Designing a nanobody against a transposase family protein

The target, a transposase family protein or one domain of it, poses a mixed chemical problem. Its site combines a nonpolar helical patch with a strand where greasy and acidic side chains are interspersed, so a binder must cover hydrocarbon while providing partners for charges and backbone groups.

Target sequence: MKSHQLLRCIFPDVLADYFDVVDIHESVSQFDFWLDERNFMEKSDHKLGTVSSYGFTSERVIQDFPLRGKAVYLHVRRRKWRDSSNGEIFTYSYDDLTAEGSRLSPEFVSFLKE

Starting nanobody: QVQLQESGGGLVQAGGSLRVSCAASGRTISDFYTAWFRQAPGKEREFLAAMVWGDLTLYGDSVRGRFTISRDYAKNSVDLQLDGLRPEDTAVYYCAAVEILGRIRNPESYAYWGQGTQVTVSS

In silico complex, binder last:
């Protein structure tokens, strides 16, 4: 069973669908979650693929809705991929994502489309 | 106050599987953030997996995809399924718990510890 169902209860759907929680810190006043984008573009069992993970972007910190009375900060890193067939380094663009109808600020939506 | 008891360790051949269990007494295990760590001789304790707010799970990099943490309400336990075991997985496996989490991957964040269960993987 995958943990992304639980992430939908805490995080915006795009984060629950495409990101892993890799660290958590709780203090008296806040939660901090570190989210790394999953390596979903690499097809490790697909011999035709030339795409592999190529590190991460700098993290972006966003404030989300409070949880159990504490502020929530999400430390989000986007993954980079490299296509060895042409040398391109790229990120996944969430082209259909909008701030309207999501729990994301316009700035964060722009971040996910960079 | 809670007491933690690990079980399920033992000797297994490489490639094999084991299930280790962390049973709590005194209080319901779901009242706590619960994590599994391991320690091989001469090494620091290594974070393996944690369970937070019921079903939210996190995994250490070395075990992602091989180990699965789960909760068993009937046994009041948090279990760790160990698949694809390798000789380097040989260690004492520890369960830890805390009411208010500091840093989830840091052993110093945890207030309650079991005595550990030995897992030995032979080639």

Structures and outcomes alike are computed, not measured, with each verdict resting on a predicted interface. Numbering is sequential along each chain, not an antibody scheme.

Initially, the binder's CDR2 covers target L6, L7, I10 and neighboring nonpolar residues, while CDR3 runs along target V22 to E26. Each round makes substitutions in the parent sequence, the best binder so far, and is compared with it.

Problem 1. Binder L58 rests on target V21 through I24, and G102 shares a backbone hydrogen bond with target E26. What follows from L58→W and G102→L?

Solution. The variant scores below the parent sequence and has no reliable pose. Added bulk may crowd the strand, though either substitution could be responsible.

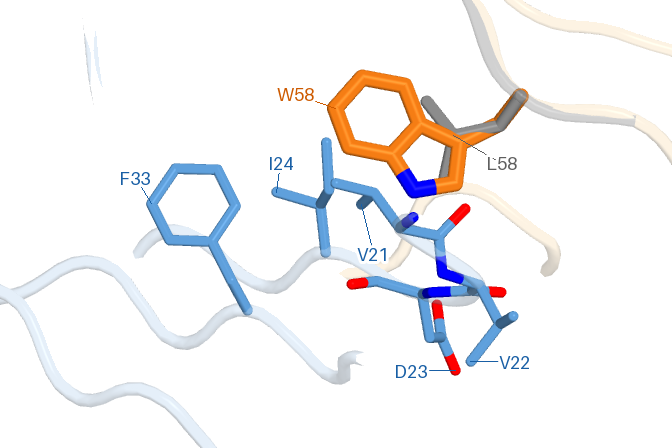
L58→W beside target V21 to I24 and F33, with the old side chain gray, the new one orange and target residues blue. Each close-up shows one of several predicted models, with close polar atoms joined by dashes; the description keeps to bonds found in a majority of the models.

Problem 2. Binder L56 contacts target L6 and L7, and L58 covers target V21 through I24. How do L56→Y and L58→N fare?

Solution. The calculation strongly disfavors them, and placement becomes uncertain. Both introduce polar groups where leucine met largely nonpolar surface, a plausible mismatch.

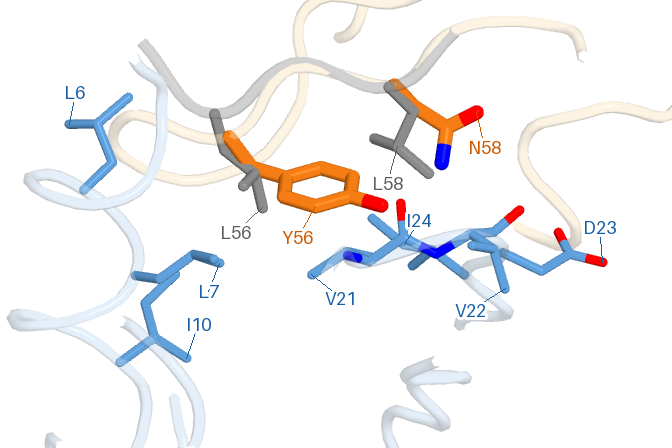
L56→Y and L58→N with target L6, L7, I10 and V21 to I24.

Problem 3. Binder T57 grazes target S3, while the L101 backbone hydrogen-bonds to target E26. What do T57→Q and L101→R do?

Solution. They are predicted to be harmful. Arginine near a glutamate might seem attractive, but no dependable pose emerges to explain the result.

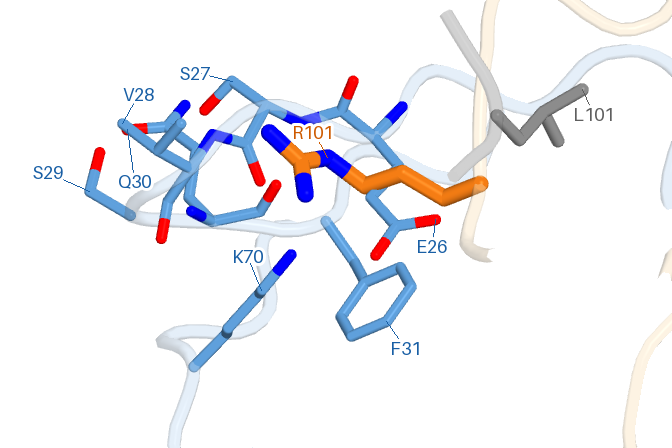
L101→R near target E26 to F31 and K70.

Problem 4. With binder L58 on target V21 through I24 and L101 bonded to target E26, what comes of L58→V and L101→T?

Solution. The pair is favored and enters the parent sequence. V58 keeps target V21, V22 and I24 but releases D23, and T101 takes over G102's backbone pairing with target E26. Binder R64 gains a salt bridge to target D20, and I104 a backbone hydrogen bond to target D23. Smaller side chains may let the loops settle better.

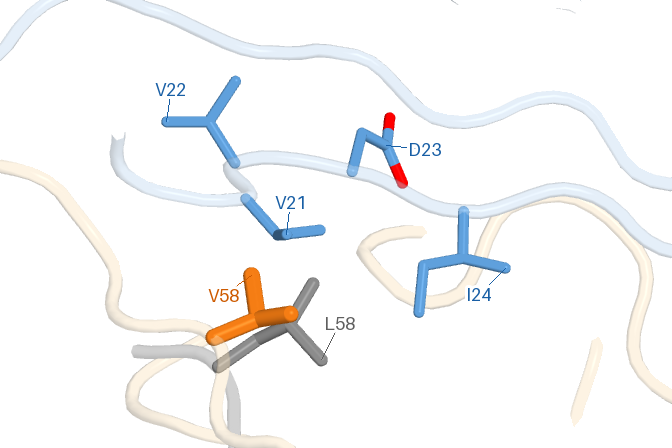
L58→V against target V21 to I24.

Problem 5. Binder V58 touches target V21, V22 and I24. R103 lies against target H25 and W34 and forms a salt bridge with D23. What about V58→L with R103→G?

Solution. This variant scores below the parent sequence. L58 regains target D23, but G103 only skims the strand. Losing arginine's charge and packing is a likely cost.

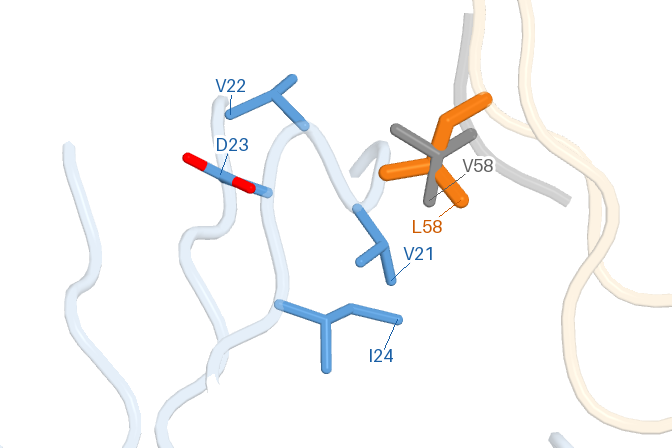
V58→L against target V21 to I24.

Problem 6. Binder L56 sits on target L7, and G102 brushes target I24 to E26. How are L56→M and G102→S judged?

Solution. They are predicted to be very harmful. The binder shifts, M56 makes only glancing contacts with target F11, V21, I24 and F33, and S102 adds little. R103 also stops packing against target D23. Leucine's branched shape may help seat CDR2.

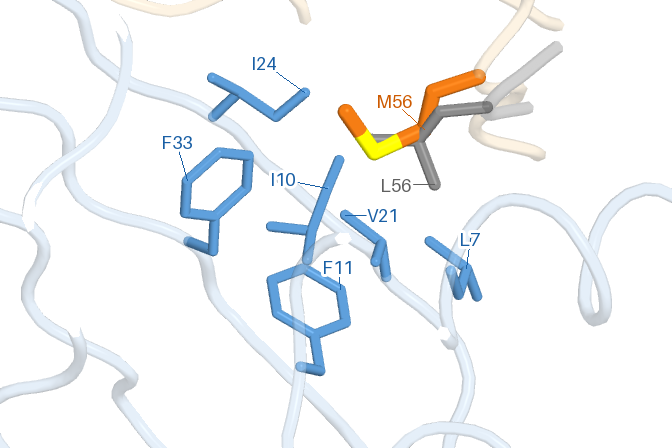
L56→M among target L7, I10, F11, V21, I24 and F33.

Problem 7. Binder Y33 and I100 both press against target E26, with Y33 also hydrogen-bonding to it. What results from Y33→A and I100→V?

Solution. The variant scores far below the parent sequence, without a trustworthy pose. Trimming both residues probably deprives the glutamate of cover and a bonding partner.

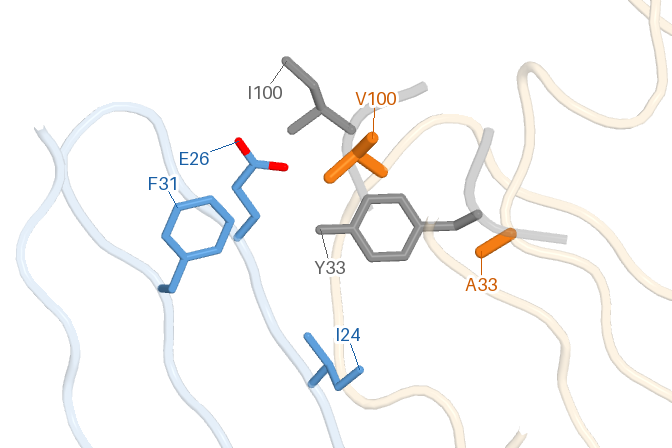
Y33→A and I100→V near target I24, E26 and F31.

Problem 8. Binder Y33 bonds to target E26, whereas D55 has no consistent contact. What is the effect of Y33→D and D55→K?

Solution. The pair is heavily disfavored, and the binder finds no clear placement. Aspartate cannot replace tyrosine's hydrogen-bond donor and may repel target E26.

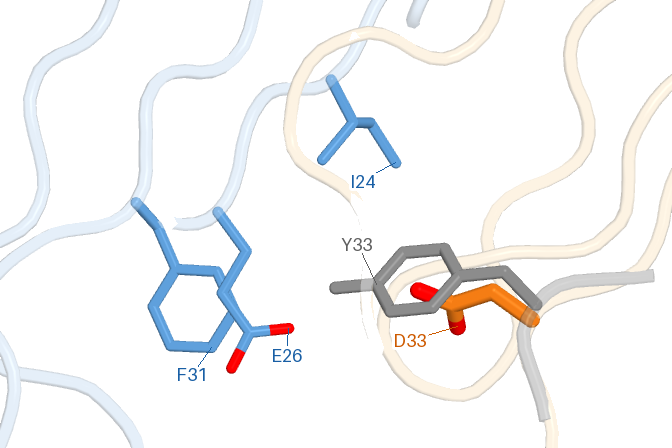
Y33→D near target I24, E26 and F31.

Problem 9. Binder D55 lacks a steady partner, and V58 contacts target V21, V22 and I24. How do D55→G and V58→L compare?

Solution. The calculation disfavors them. G55 grazes target S3 and L6, L58 reaches target D23, and the T57 backbone bonds to target S3, but binder R64 loses its salt bridge with target D20. Together with rounds 4 and 5, this suggests that valine suits position 58 better.

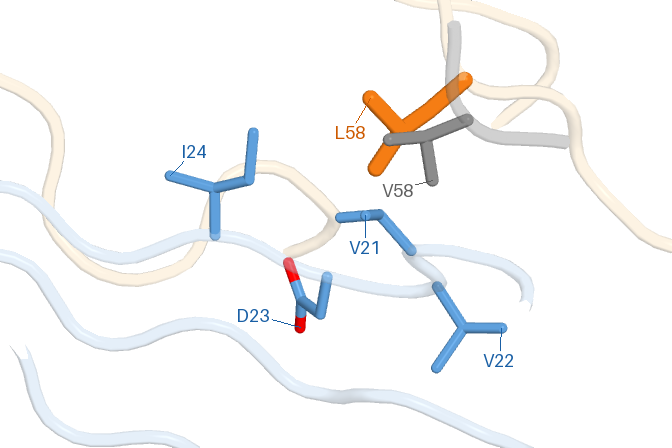
V58→L beside target V21 to I24.

Problem 10. Binder D55 makes no regular contact, and G102 lightly touches target I24 to E26. What happens with D55→G and G102→L?

Solution. The result falls far below the parent sequence, with no settled pose. Moving a glycine out of one loop and into another could alter both, but the contacts offer no explanation.

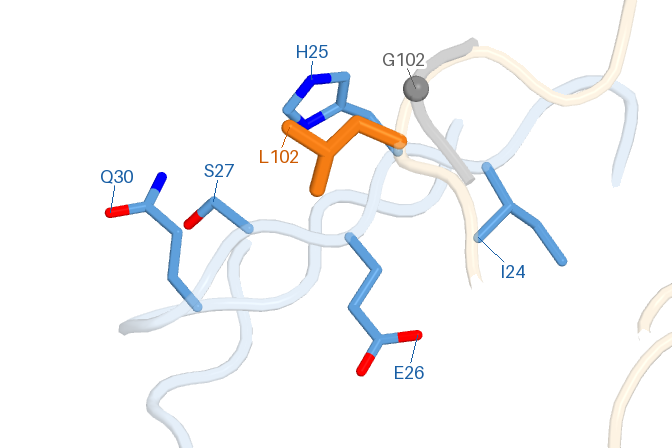
G102→L near target I24 to S27 and Q30.

Problem 11. Binder Y33 holds target E26, and G102 skims target I24 to E26. How does Y33→N with G102→L score?

Solution. It is strongly disfavored, and placement is unreliable. Asparagine can donate hydrogen bonds but may lack the reach of tyrosine. All three replacements of Y33 fare badly, although each has a companion substitution.

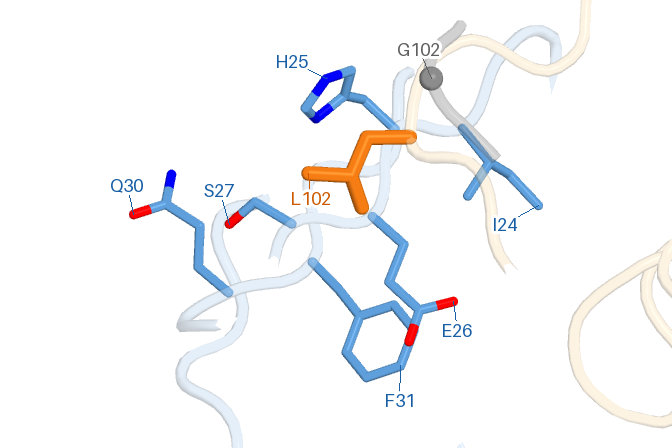
G102→L near target I24 to S27, Q30 and F31.

Problem 12. Binder D55 has no stable contact, while I104 packs against target D23 and I24 and bonds to both through its backbone. What do D55→I and I104→L bring?

Solution. They are predicted to be helpful and join the parent sequence. I55 covers target M1 and L6, while L104 keeps both hydrogen bonds and its packing against target I24. Binder W53 gains target L6, T57 bonds to target S3 and R105 packs against target V22, though V58 releases target I24. Better nonpolar coverage of the helix plausibly contributes.

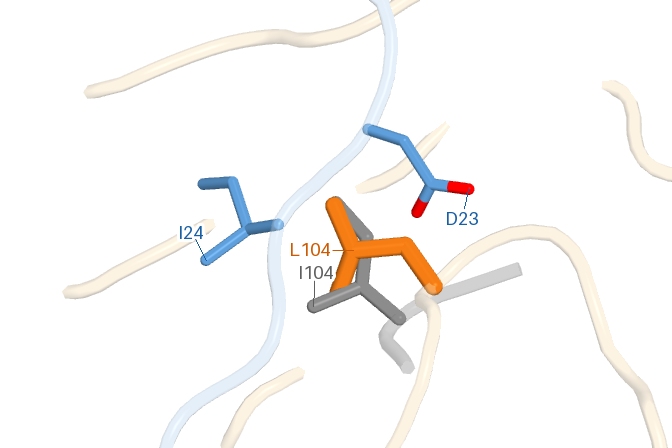
I104→L against target D23 and I24.

Problem 13. Binder T57 hydrogen-bonds to target S3, and L104 bonds to target D23 and I24. What follows from T57→D and L104→V?

Solution. The pair is predicted to be very harmful. V104 keeps its backbone bonds, but D57 merely brushes target S3 and V21. Binder W53, I55 and T101 lose links to target L6, M1 and E26, respectively, although V58 regains target I24. A loosened hold on the helix may explain the drop.

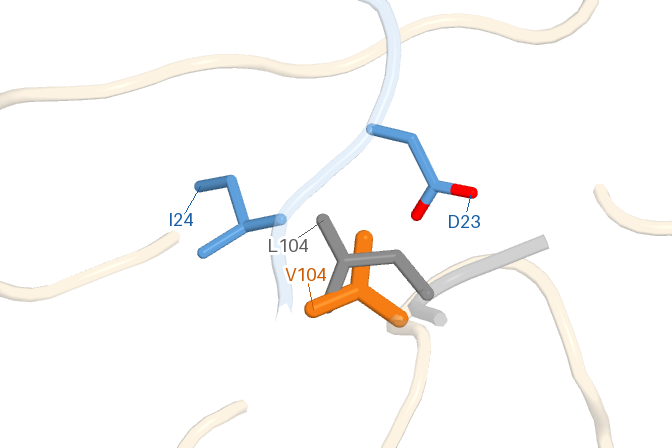
L104→V against target D23 and I24.

Problem 14. Binder I55 covers target M1 and L6. R103 contacts target H25 and W34 and pairs with the charge of D23. How do I55→D and R103→L fare?

Solution. They score far below the parent sequence. L103 preserves the packing but cannot form the salt bridge. D55 only grazes target S3, and binder W53 and T57 lose ties to the helix. Both the missing charge pair and the reduced nonpolar cover probably matter.

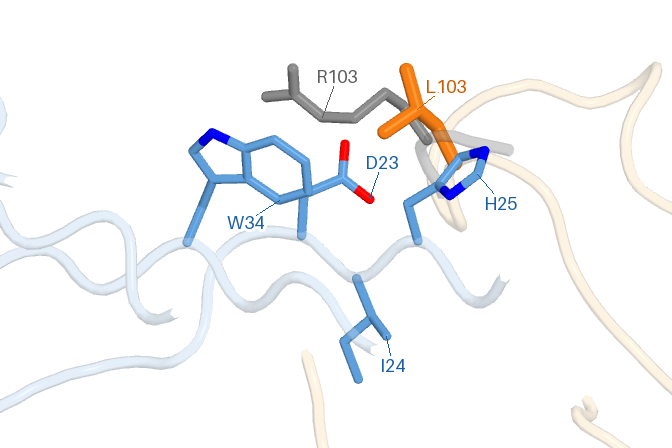
R103→L beside target D23 to H25 and W34.

Problem 15. Binder G102 brushes target I24 and H25, while R105 packs against and hydrogen-bonds to target V22 and D23. What comes of G102→L and R105→V?

Solution. The calculation favors the pair, which is carried forward. L102 still makes only faint contact. V105 gives up target V22 but keeps its packing and backbone bond with D23, and binder T57 gains packing against target S3. These contacts do not clearly explain the gain, though valine's preference for extended backbone may help. G102→L appeared in three disfavored variants, so its effect may depend on the surrounding sequence.

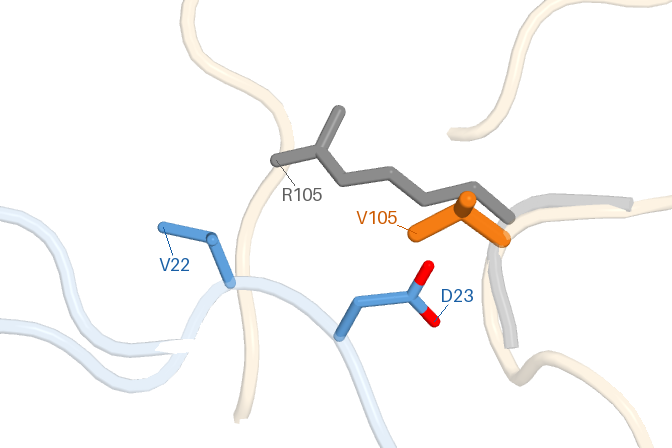
R105→V beside target V22 and D23.

Problem 16. Binder Y59 has no lasting contact, and R103 lies on target W34 while forming a salt bridge with D23. What do Y59→K and R103→Y do?

Solution. They are strongly disfavored, leaving no credible pose. Tyrosine lacks the charge to pair with target D23, a likely cost, and lysine might also disturb the binder's own structure.

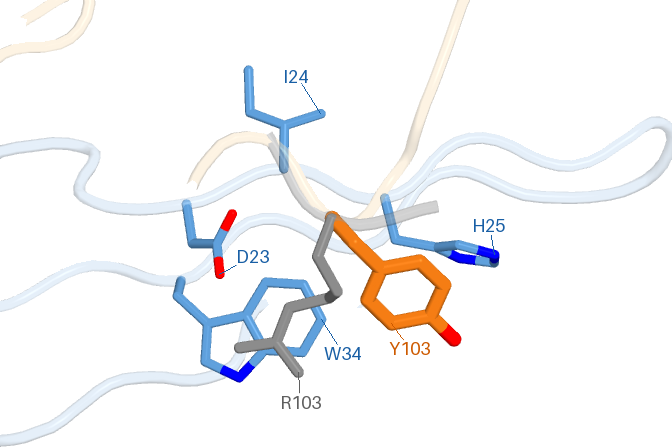
R103→Y near target D23 to H25 and W34.

The best design comes from round 15 and carries D55→I, L58→V, L101→T, G102→L, I104→L and R105→V. It scores far above the start, and its predicted interface is confident.

Final nanobody: QVQLQESGGGLVQAGGSLRVSCAASGRTISDFYTAWFRQAPGKEREFLAAMVWGILTVYGDSVRGRFTISRDYAKNSVDLQLDGLRPEDTAVYYCAAVEITLRLVNPESYAYWGQGTQVTVSS

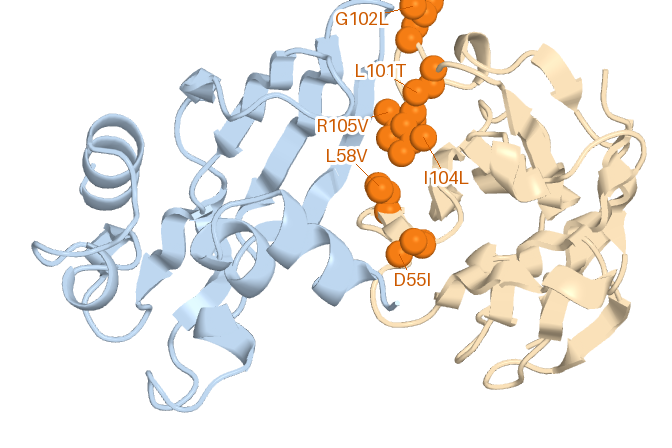
The final complex, with the target pale blue, the binder pale orange and side chains differing from the start as orange spheres.

Since substitutions came in pairs, preferences at single positions remain inferences. On the helical side, the predictions favor nonpolar cover: binder W53 over target L6, F31, F33 and L67, I55 over target M1 and L6, and L56 against target L7. Binder T57 supplies a small polar partner for target S3, and a compact V58 fits target V21 and V22.

Along the strand, they favor backbone hydrogen bonds from binder T101, L104 and V105 to target E26, I24 and D23, with binder V52 and L104 covering I24. The acids call for specific partners: binder R64 for target D20, R103 for target D23, and the hydroxyl-bearing ring of Y33, supported by I100, for target E26. The predictions argue against shortening Y33, removing the charge of R103, placing aspartate at binder positions 55 or 57, replacing L56, and putting bulky or polar side chains at position 58.